Scientist: The target is glycine cleavage system H protein from Nitrosomonas europaea: MSVPAELKYTESHEWVRLEADGSVTVGITQHAQELLGDMVFVQLPDVGRALAQREDCAVVESVKAASDIYAPLGGEVIAVNSEVETSPEKINEDCYAAWLFKLKPANAGEVDGLLDAGGYQKLLDSEAH

The starting nanobody, numbered sequentially along its chain, is: QWQLVESGGGLVQAGGSLRLSCTASGFTFGIRLTGWYRQTAGNEREWVAFISSKGRTKYADSVKGRFTISRDNAKNTVYLQMNSLKPEDTAVYYCATLFRDRGFGEFYWGQGTPVTVSS

Predicted complex (target, then binder):
């Protein structure tokens, strides 16, 4: 199972990429998309919405299940991926390419509290059924 | 307590139409994803159509152009209009709606309504 080394992760299975301009890009992990199955709809936050860290802000819905997506950091939504809204199956094809939304963090220090790839891998190992 | 009740199934000749209804009691559909599935004997349930809380729809390839899913929030009901029916559409049709408090959720199912399409 792929857990890209360059990303940060949440305990609720979001991945986070820190961008050079200080923004962050957010999606769901390979584990999350496997757990959900084939995607049918994605509901993304409005651009301009202010989020608190861990606030539910998006929903992914599959043929068998759904999950809330939680903001990994507090901040403002600055972009959403309309391609994923139109074609949610792109998440199943490559969840690390199929980003959901981008944030401008209100507090960049919150990134330090996110899991690195090793920490996330330990989480996955402890949640094995 | 709450339940989902499907209705509108029956026997119809090929080329005919049926309208299935799924009515929730004890709760509202609200912002819940709702779908129709069907099952033939000895096979797994297969999804047929979905409607999101905002009215966006998705259809299985086998029914595109023939089936239409819709929602009437005032009646707390989701419909499946099935036109140009084929013998291959013969199945038990199930309504399913997604229940979530917060986080992860799974579908709750009705008891099903049988549809038979004669040739």
């Amino acid at each position: 199972m792929s857990v890209p080394a360059e990303l940060k992760y949440t305990e609720s299975h979001e991945w986070v990429r820190l961008e050079a301009d200080g923004s962050v890009t957010v999606g769901i992990t390979q584990h999350a998309q496997e757990l959900l199955g084939d995607m049918v709809f994605v509901q993304l936050p409005d651009v301009g919405r202010a989020l608190a860290q861990r606030e539910d802000c998006a929903v992914v819905e599959s043929v068998k299940a759904a999950s809330d997506i939680y903001a990994p950091l507090g901040g403002e939504v600055i972009a959403v991926n309309s391609e994923v809204e139109t074609s949610p199956e792109k998440i199943n094809e490559d969840c690390y390419a199929a980003w959901l939304f981008k944030l401008k963090p209100a507090n960049a220090g919150e990134v330090d509290g996110l899991l690195d790839a090793g920490g996330y891998q330990k989480l996955l190992d402890s949640e094995a059924h | 307590q709450w339940q989902l009740v499907e209705s509108g199934g029956g026997l119809v000749q090929a080329g005919g139409s049926l309208r299935l209804s799924c009515t929730a009691s004890g709760f509202t559909f609200g912002i819940r994803l709702t779908g129709w599935y069907r099952q033939t004997a000895g096979n797994e349930r297969e999804w047929v159509a979905f409607i999101s809380s905002k009215g966006r729809t998705k259809y299985a390839d086998s029914v595109k152009g023939r089936f239409t899913i819709s929602r009437d929030n005032a009646k707390n009901t989701v419909y499946l209009q099935m036109n140009s029916l084929k013998p291959e559409d013969t199945a038990v049709y199930y309504c399913a709606t997604l229940f979530r408090d917060r986080g992860f959720g799974e579908f709750y199912w009705g008891q099903g309504t049988p549809v038979t399409v004669s040739s």

Colleague: All structures and binding effects here are computed estimates, presumably sensible but not measured.

Scientist: What does L33→M do in the binder's CDR1?

Colleague: L33 rests against target F41 and E61. With methionine, predicted affinity decreases. The model cannot place this design reliably, so the cause is unclear.

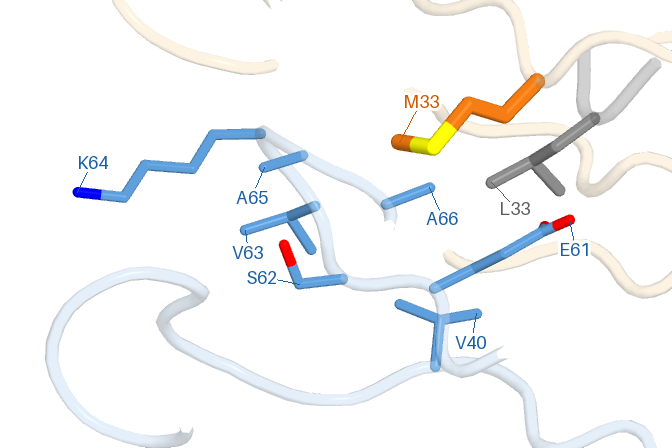
L33→M near target V40, E61 and V63, with the old side chain gray, the new one orange and target residues blue. These views use one predicted model apiece and draw its polar contacts as dashes; the text follows the consensus of the predictions, so the two can differ.

Scientist: And F104→L, in CDR3?

Colleague: F104 covers a hydrophobic patch, target L35, L36 and A65. The design ranks lower. Its binding geometry is uncertain, but leucine may be too small for that patch.

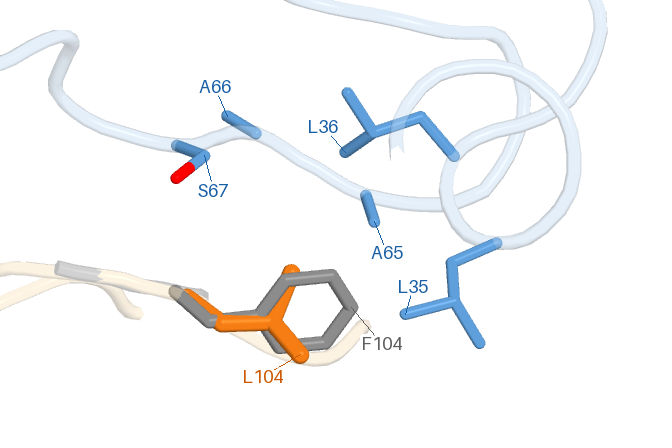
F104→L beside target L35, L36 and A65.

Scientist: What about D101→E in the same loop?

Colleague: D101 has no consistent target contact, and the prediction is essentially unchanged. Glutamate only grazes target D68, probably contributing little, so D101 stays.

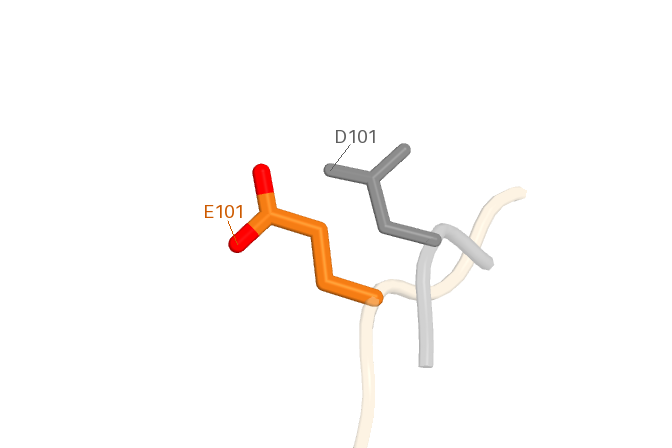
D101→E, with no target residue close enough to draw.

Scientist: Next door, R100→Y?

Colleague: R100 lies against target V59 and A66 and forms a salt bridge with target D68. Tyrosine comes out level and is not kept. No dependable structure emerges, though the tie suggests the charge is dispensable.

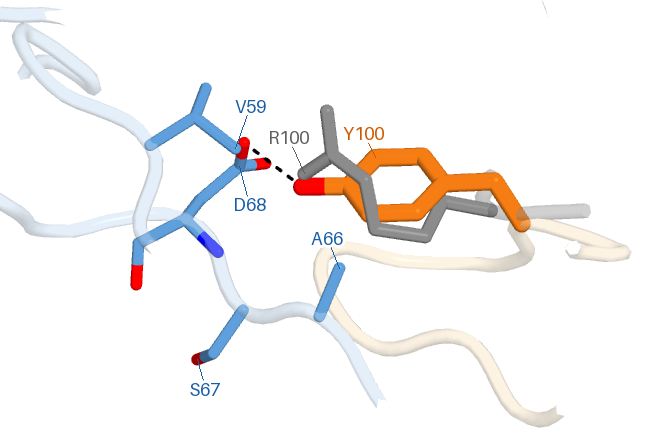
R100→Y near target V59, A66 and D68.

Scientist: How does L33→R fare?

Colleague: Replacing the leucine against target F41 and E61 this way is predicted to bind worse. Arginine could in principle pair with E61, but there is no trustworthy pose to show that or explain the loss.

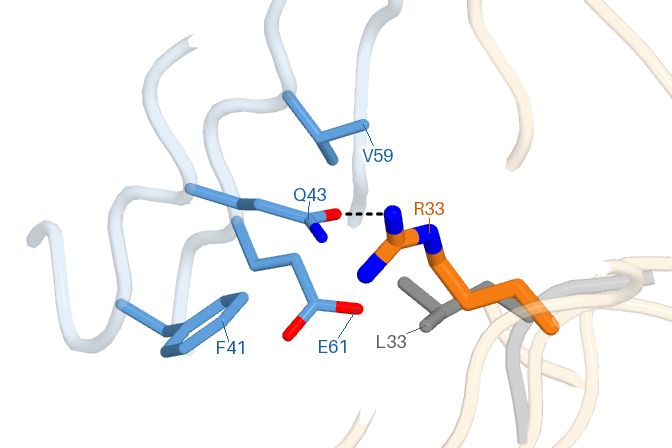
L33→R near target F41, Q43 and E61, with the old binder overlaid on the new pose.

Scientist: And E106→A in CDR3?

Colleague: E106 only brushes target K64. Alanine comes out behind, with an unresolved placement. Losing attraction to that lysine might matter, but so faint a contact explains little.

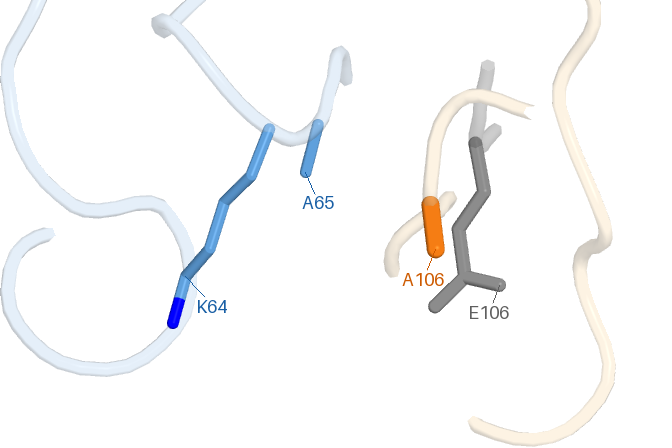
E106→A near target K64 and A65.

Scientist: Suppose the starting design gets L33→M together with S52→D in CDR2.

Colleague: Both original residues touch target F41, and L33 also meets target E61. Predicted affinity increases greatly, making this the best design so far. M33 keeps those contacts, reaches target V40 and hydrogen-bonds to E61 through its backbone. D52 stays against F41, though close to the like charge of E61. Binder R56 gains a hydrogen bond to the target's V42 backbone, while binder K58 loses its salt bridge to target E89. The fit along these strands may improve, but this design alone cannot credit either mutation.

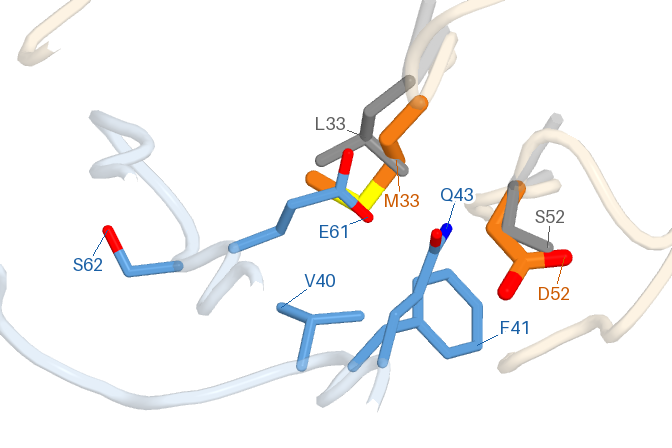
L33→M and S52→D near target V40, F41 and E61.

Scientist: With both carried forward, what does F104→W do?

Colleague: F104 now touches target L36 and A65. Tryptophan ranks about the same and is not adopted. Its larger ring also reaches target L35, while binder L98 loses target A66, so gains and losses may cancel.

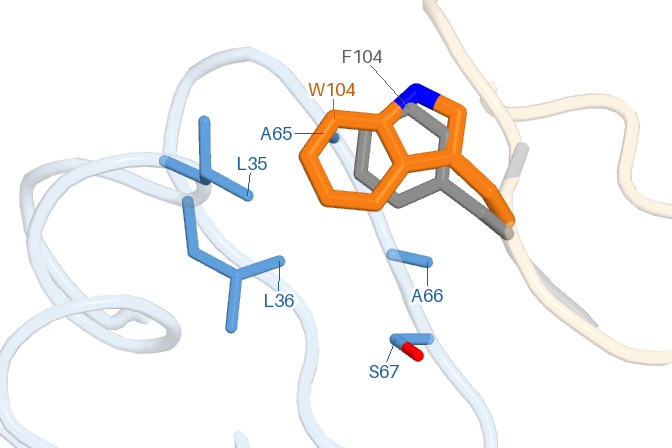
F104→W beside target L35, L36 and A65.

Scientist: What about F107→E in CDR3?

Colleague: F107 leans on target V63 and K64. This design is predicted to bind far worse and has no reliable pose. Glutamate probably cannot replace a ring covering valine and the hydrocarbon part of lysine, even with a complementary charge.

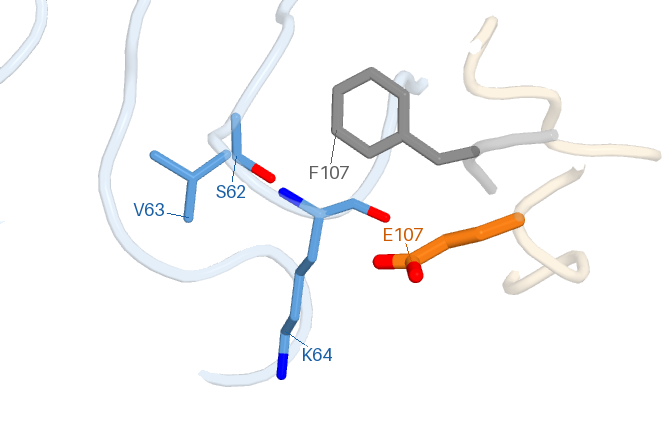
F107→E beside target V63 and K64.

Scientist: And K58→R in CDR2?

Colleague: K58 lies along target V40 and F41. Arginine comes out slightly behind. It retains both contacts and adds a hydrogen bond to the V40 backbone, so the contacts don't explain the dip.

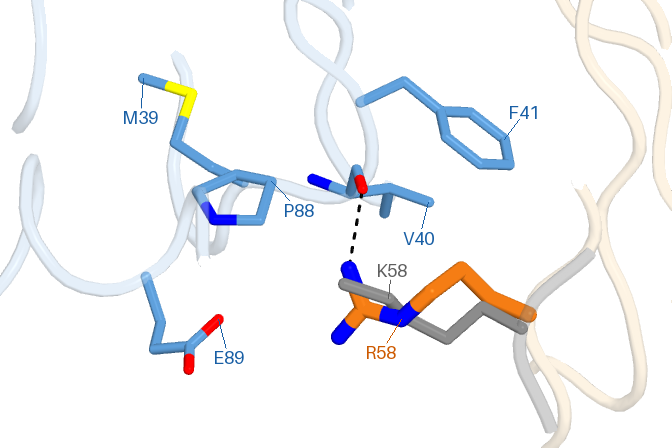
K58→R near target V40, F41 and E89.

Scientist: What happens with the reversal M33→L?

Colleague: M33 touches target V40, F41 and E61, with its backbone bonded to E61. Predicted affinity holds about steady, and M33 stays. Leucine gives up V40 and that bond, so neither seems essential. This design differs from the start only by S52→D, which points to aspartate as the source of the large gain, although its contacts don't reveal why.

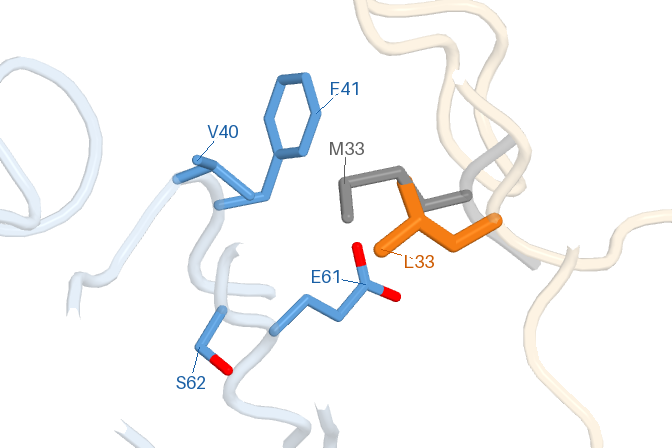
M33→L near target V40, F41 and E61.

Scientist: How about L98→N with R102→N, both in CDR3?

Colleague: L98 touches target A66, and R102 forms a salt bridge with target D56. The pair roughly ties with the best design so far and is not kept. N98 still meets A66, N102 has no stable partner, and binder R100 picks up target D68 and Y70. Either the bridge matters little or those contacts compensate.

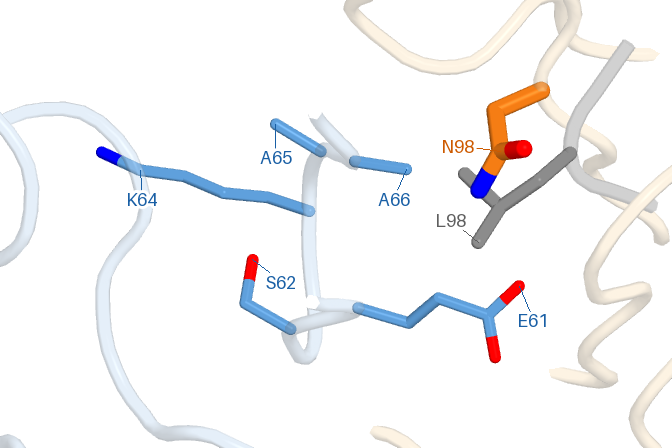
L98→N near target E61, A65 and A66.

Scientist: And R100→M?

Colleague: In the best design so far, R100 has no persistent target contact. Methionine is predicted to bind better and is carried forward. It settles against target A66 and S67, although the bridge to target D56, a hydrogen bond to target D68 and binder F104's contact with target L36 disappear. An uncharged, flexible chain may fit more readily against these small residues.

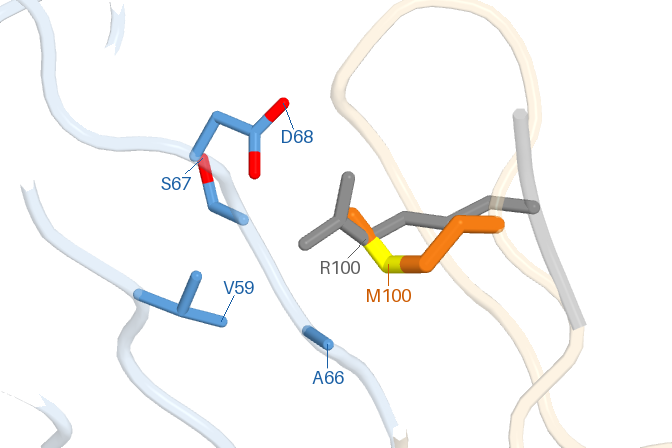
R100→M near target A66, S67 and D68.

Scientist: What does F104→W do in this background?

Colleague: Here F104 touches only target A65. Tryptophan comes out ahead, giving a new best design so far. It spans target L35, L36, A65 and S67. Since the same mutation is neutral before R100→M, the larger ring plausibly helps once phenylalanine no longer reaches the helix leucines.

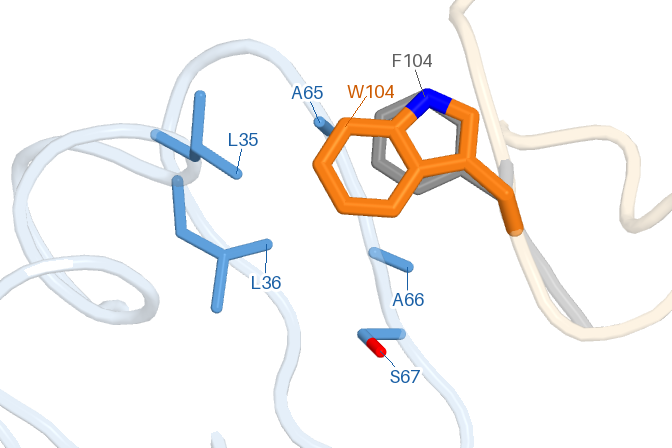
F104→W beside target L35, L36, A65 and S67.

Scientist: And tryptophan in CDR2, K58→W?

Colleague: K58 contacts target V40 and F41 and now hydrogen-bonds to the V40 backbone. Predicted affinity decreases sharply. Without a credible pose, I can only infer that a bulky, rigid ring cannot substitute for a slender, flexible hydrogen-bond donor.

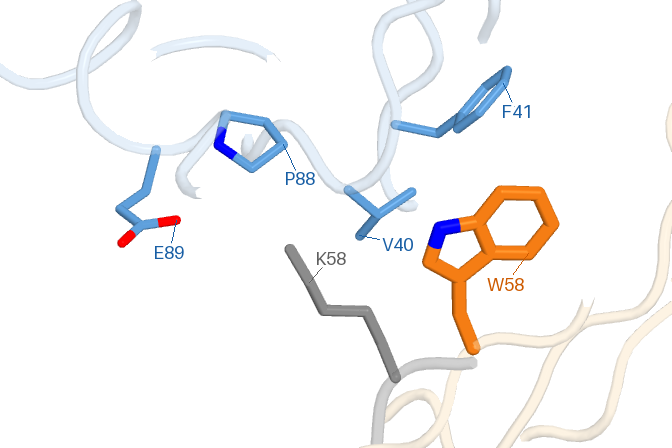
K58→W near target V40, F41 and P88.

Scientist: What about F50→Y, also in CDR2?

Colleague: F50 sits on target V40, F41 and V63. The design ranks far lower. Tyrosine keeps those contacts, but binder M33 loses target E61 and binder W47 loses V63, while binder R32 gains polar contacts with target Q43 and E61. The hydroxyl may be hard to bury in this greasy patch, shifting its neighbours.

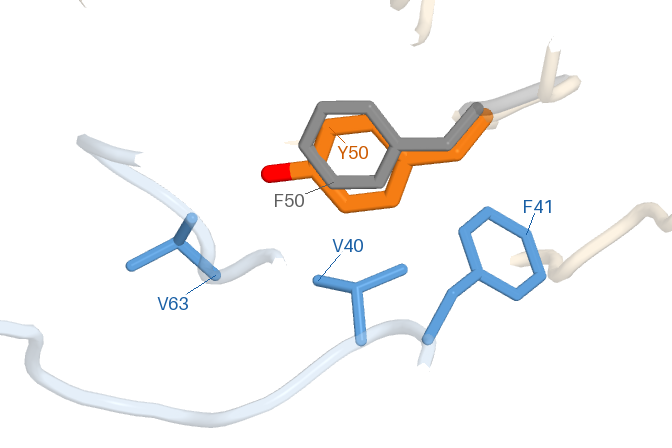
F50→Y against target V40, F41 and V63.

Scientist: And K58→R, now with M100 and W104 present?

Colleague: K58 still lies on target V40 and F41, bonded to the V40 backbone. The ranking hardly moves, so lysine stays. Arginine preserves those contacts and also bonds to the target's T86 backbone, while binder M33 loses V40 and its bond to target E61, perhaps an even trade.

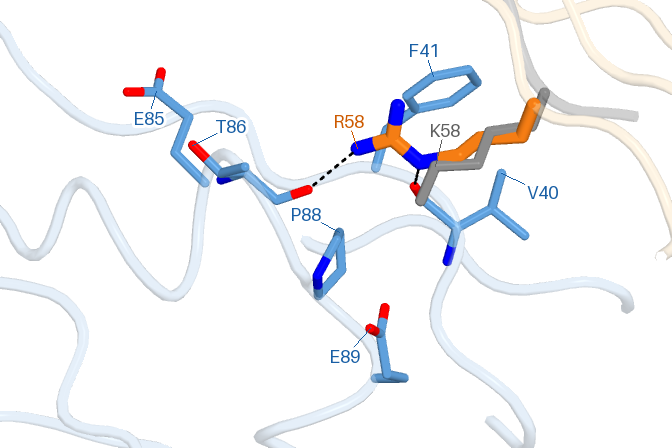
K58→R near target V40, F41 and T86.

Scientist: Which design is best overall?

Colleague: The one carrying L33→M, S52→D, R100→M and F104→W. It is predicted to bind far better than the start, with a confidently modelled interface: QWQLVESGGGLVQAGGSLRLSCTASGFTFGIRMTGWYRQTAGNEREWVAFIDSKGRTKYADSVKGRFTISRDNAKNTVYLQMNSLKPEDTAVYYCATLFMDRGWGEFYWGQGTPVTVSS

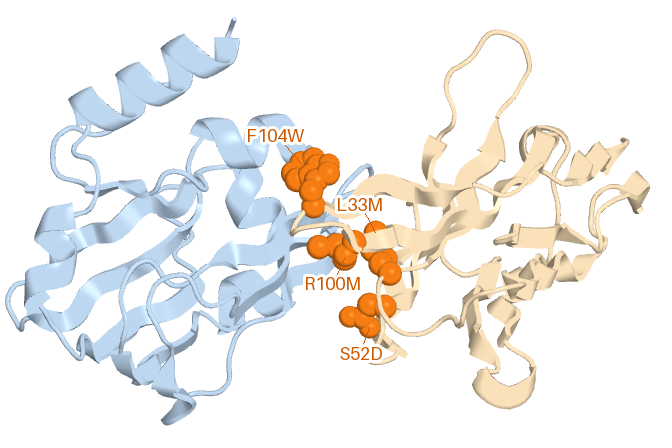
The final complex, with the target pale blue, the binder pale orange and the changed side chains as orange spheres.

Scientist: So what does this target want from a binder?

Colleague: The predictions favor aromatic cover for its hydrophobic surfaces: binder F50 on target V40, F41 and V63, binder F107 on target V63 and K64, and binder W104 on target L35, L36 and A65. Tryptophan's advantage appears with a flexible, uncharged M100 nearby.

Beside target F41, they favor aspartate at binder position 52, methionine or leucine at 33 once that aspartate is present, and a slender donor at 58, where lysine does at least as well as arginine. Binder Y37, G103 and G105 hydrogen-bond to the target backbone at V63, D68 and A66 respectively, though no mutation tests them. The salt bridges to target D56, D68 and E89 appear expendable.

On the binder, the predictions argue against a hydroxyl on the ring at 50, tryptophan at 58 and glutamate at 107 most strongly, and also against arginine at 33, leucine at 104 and alanine at 106.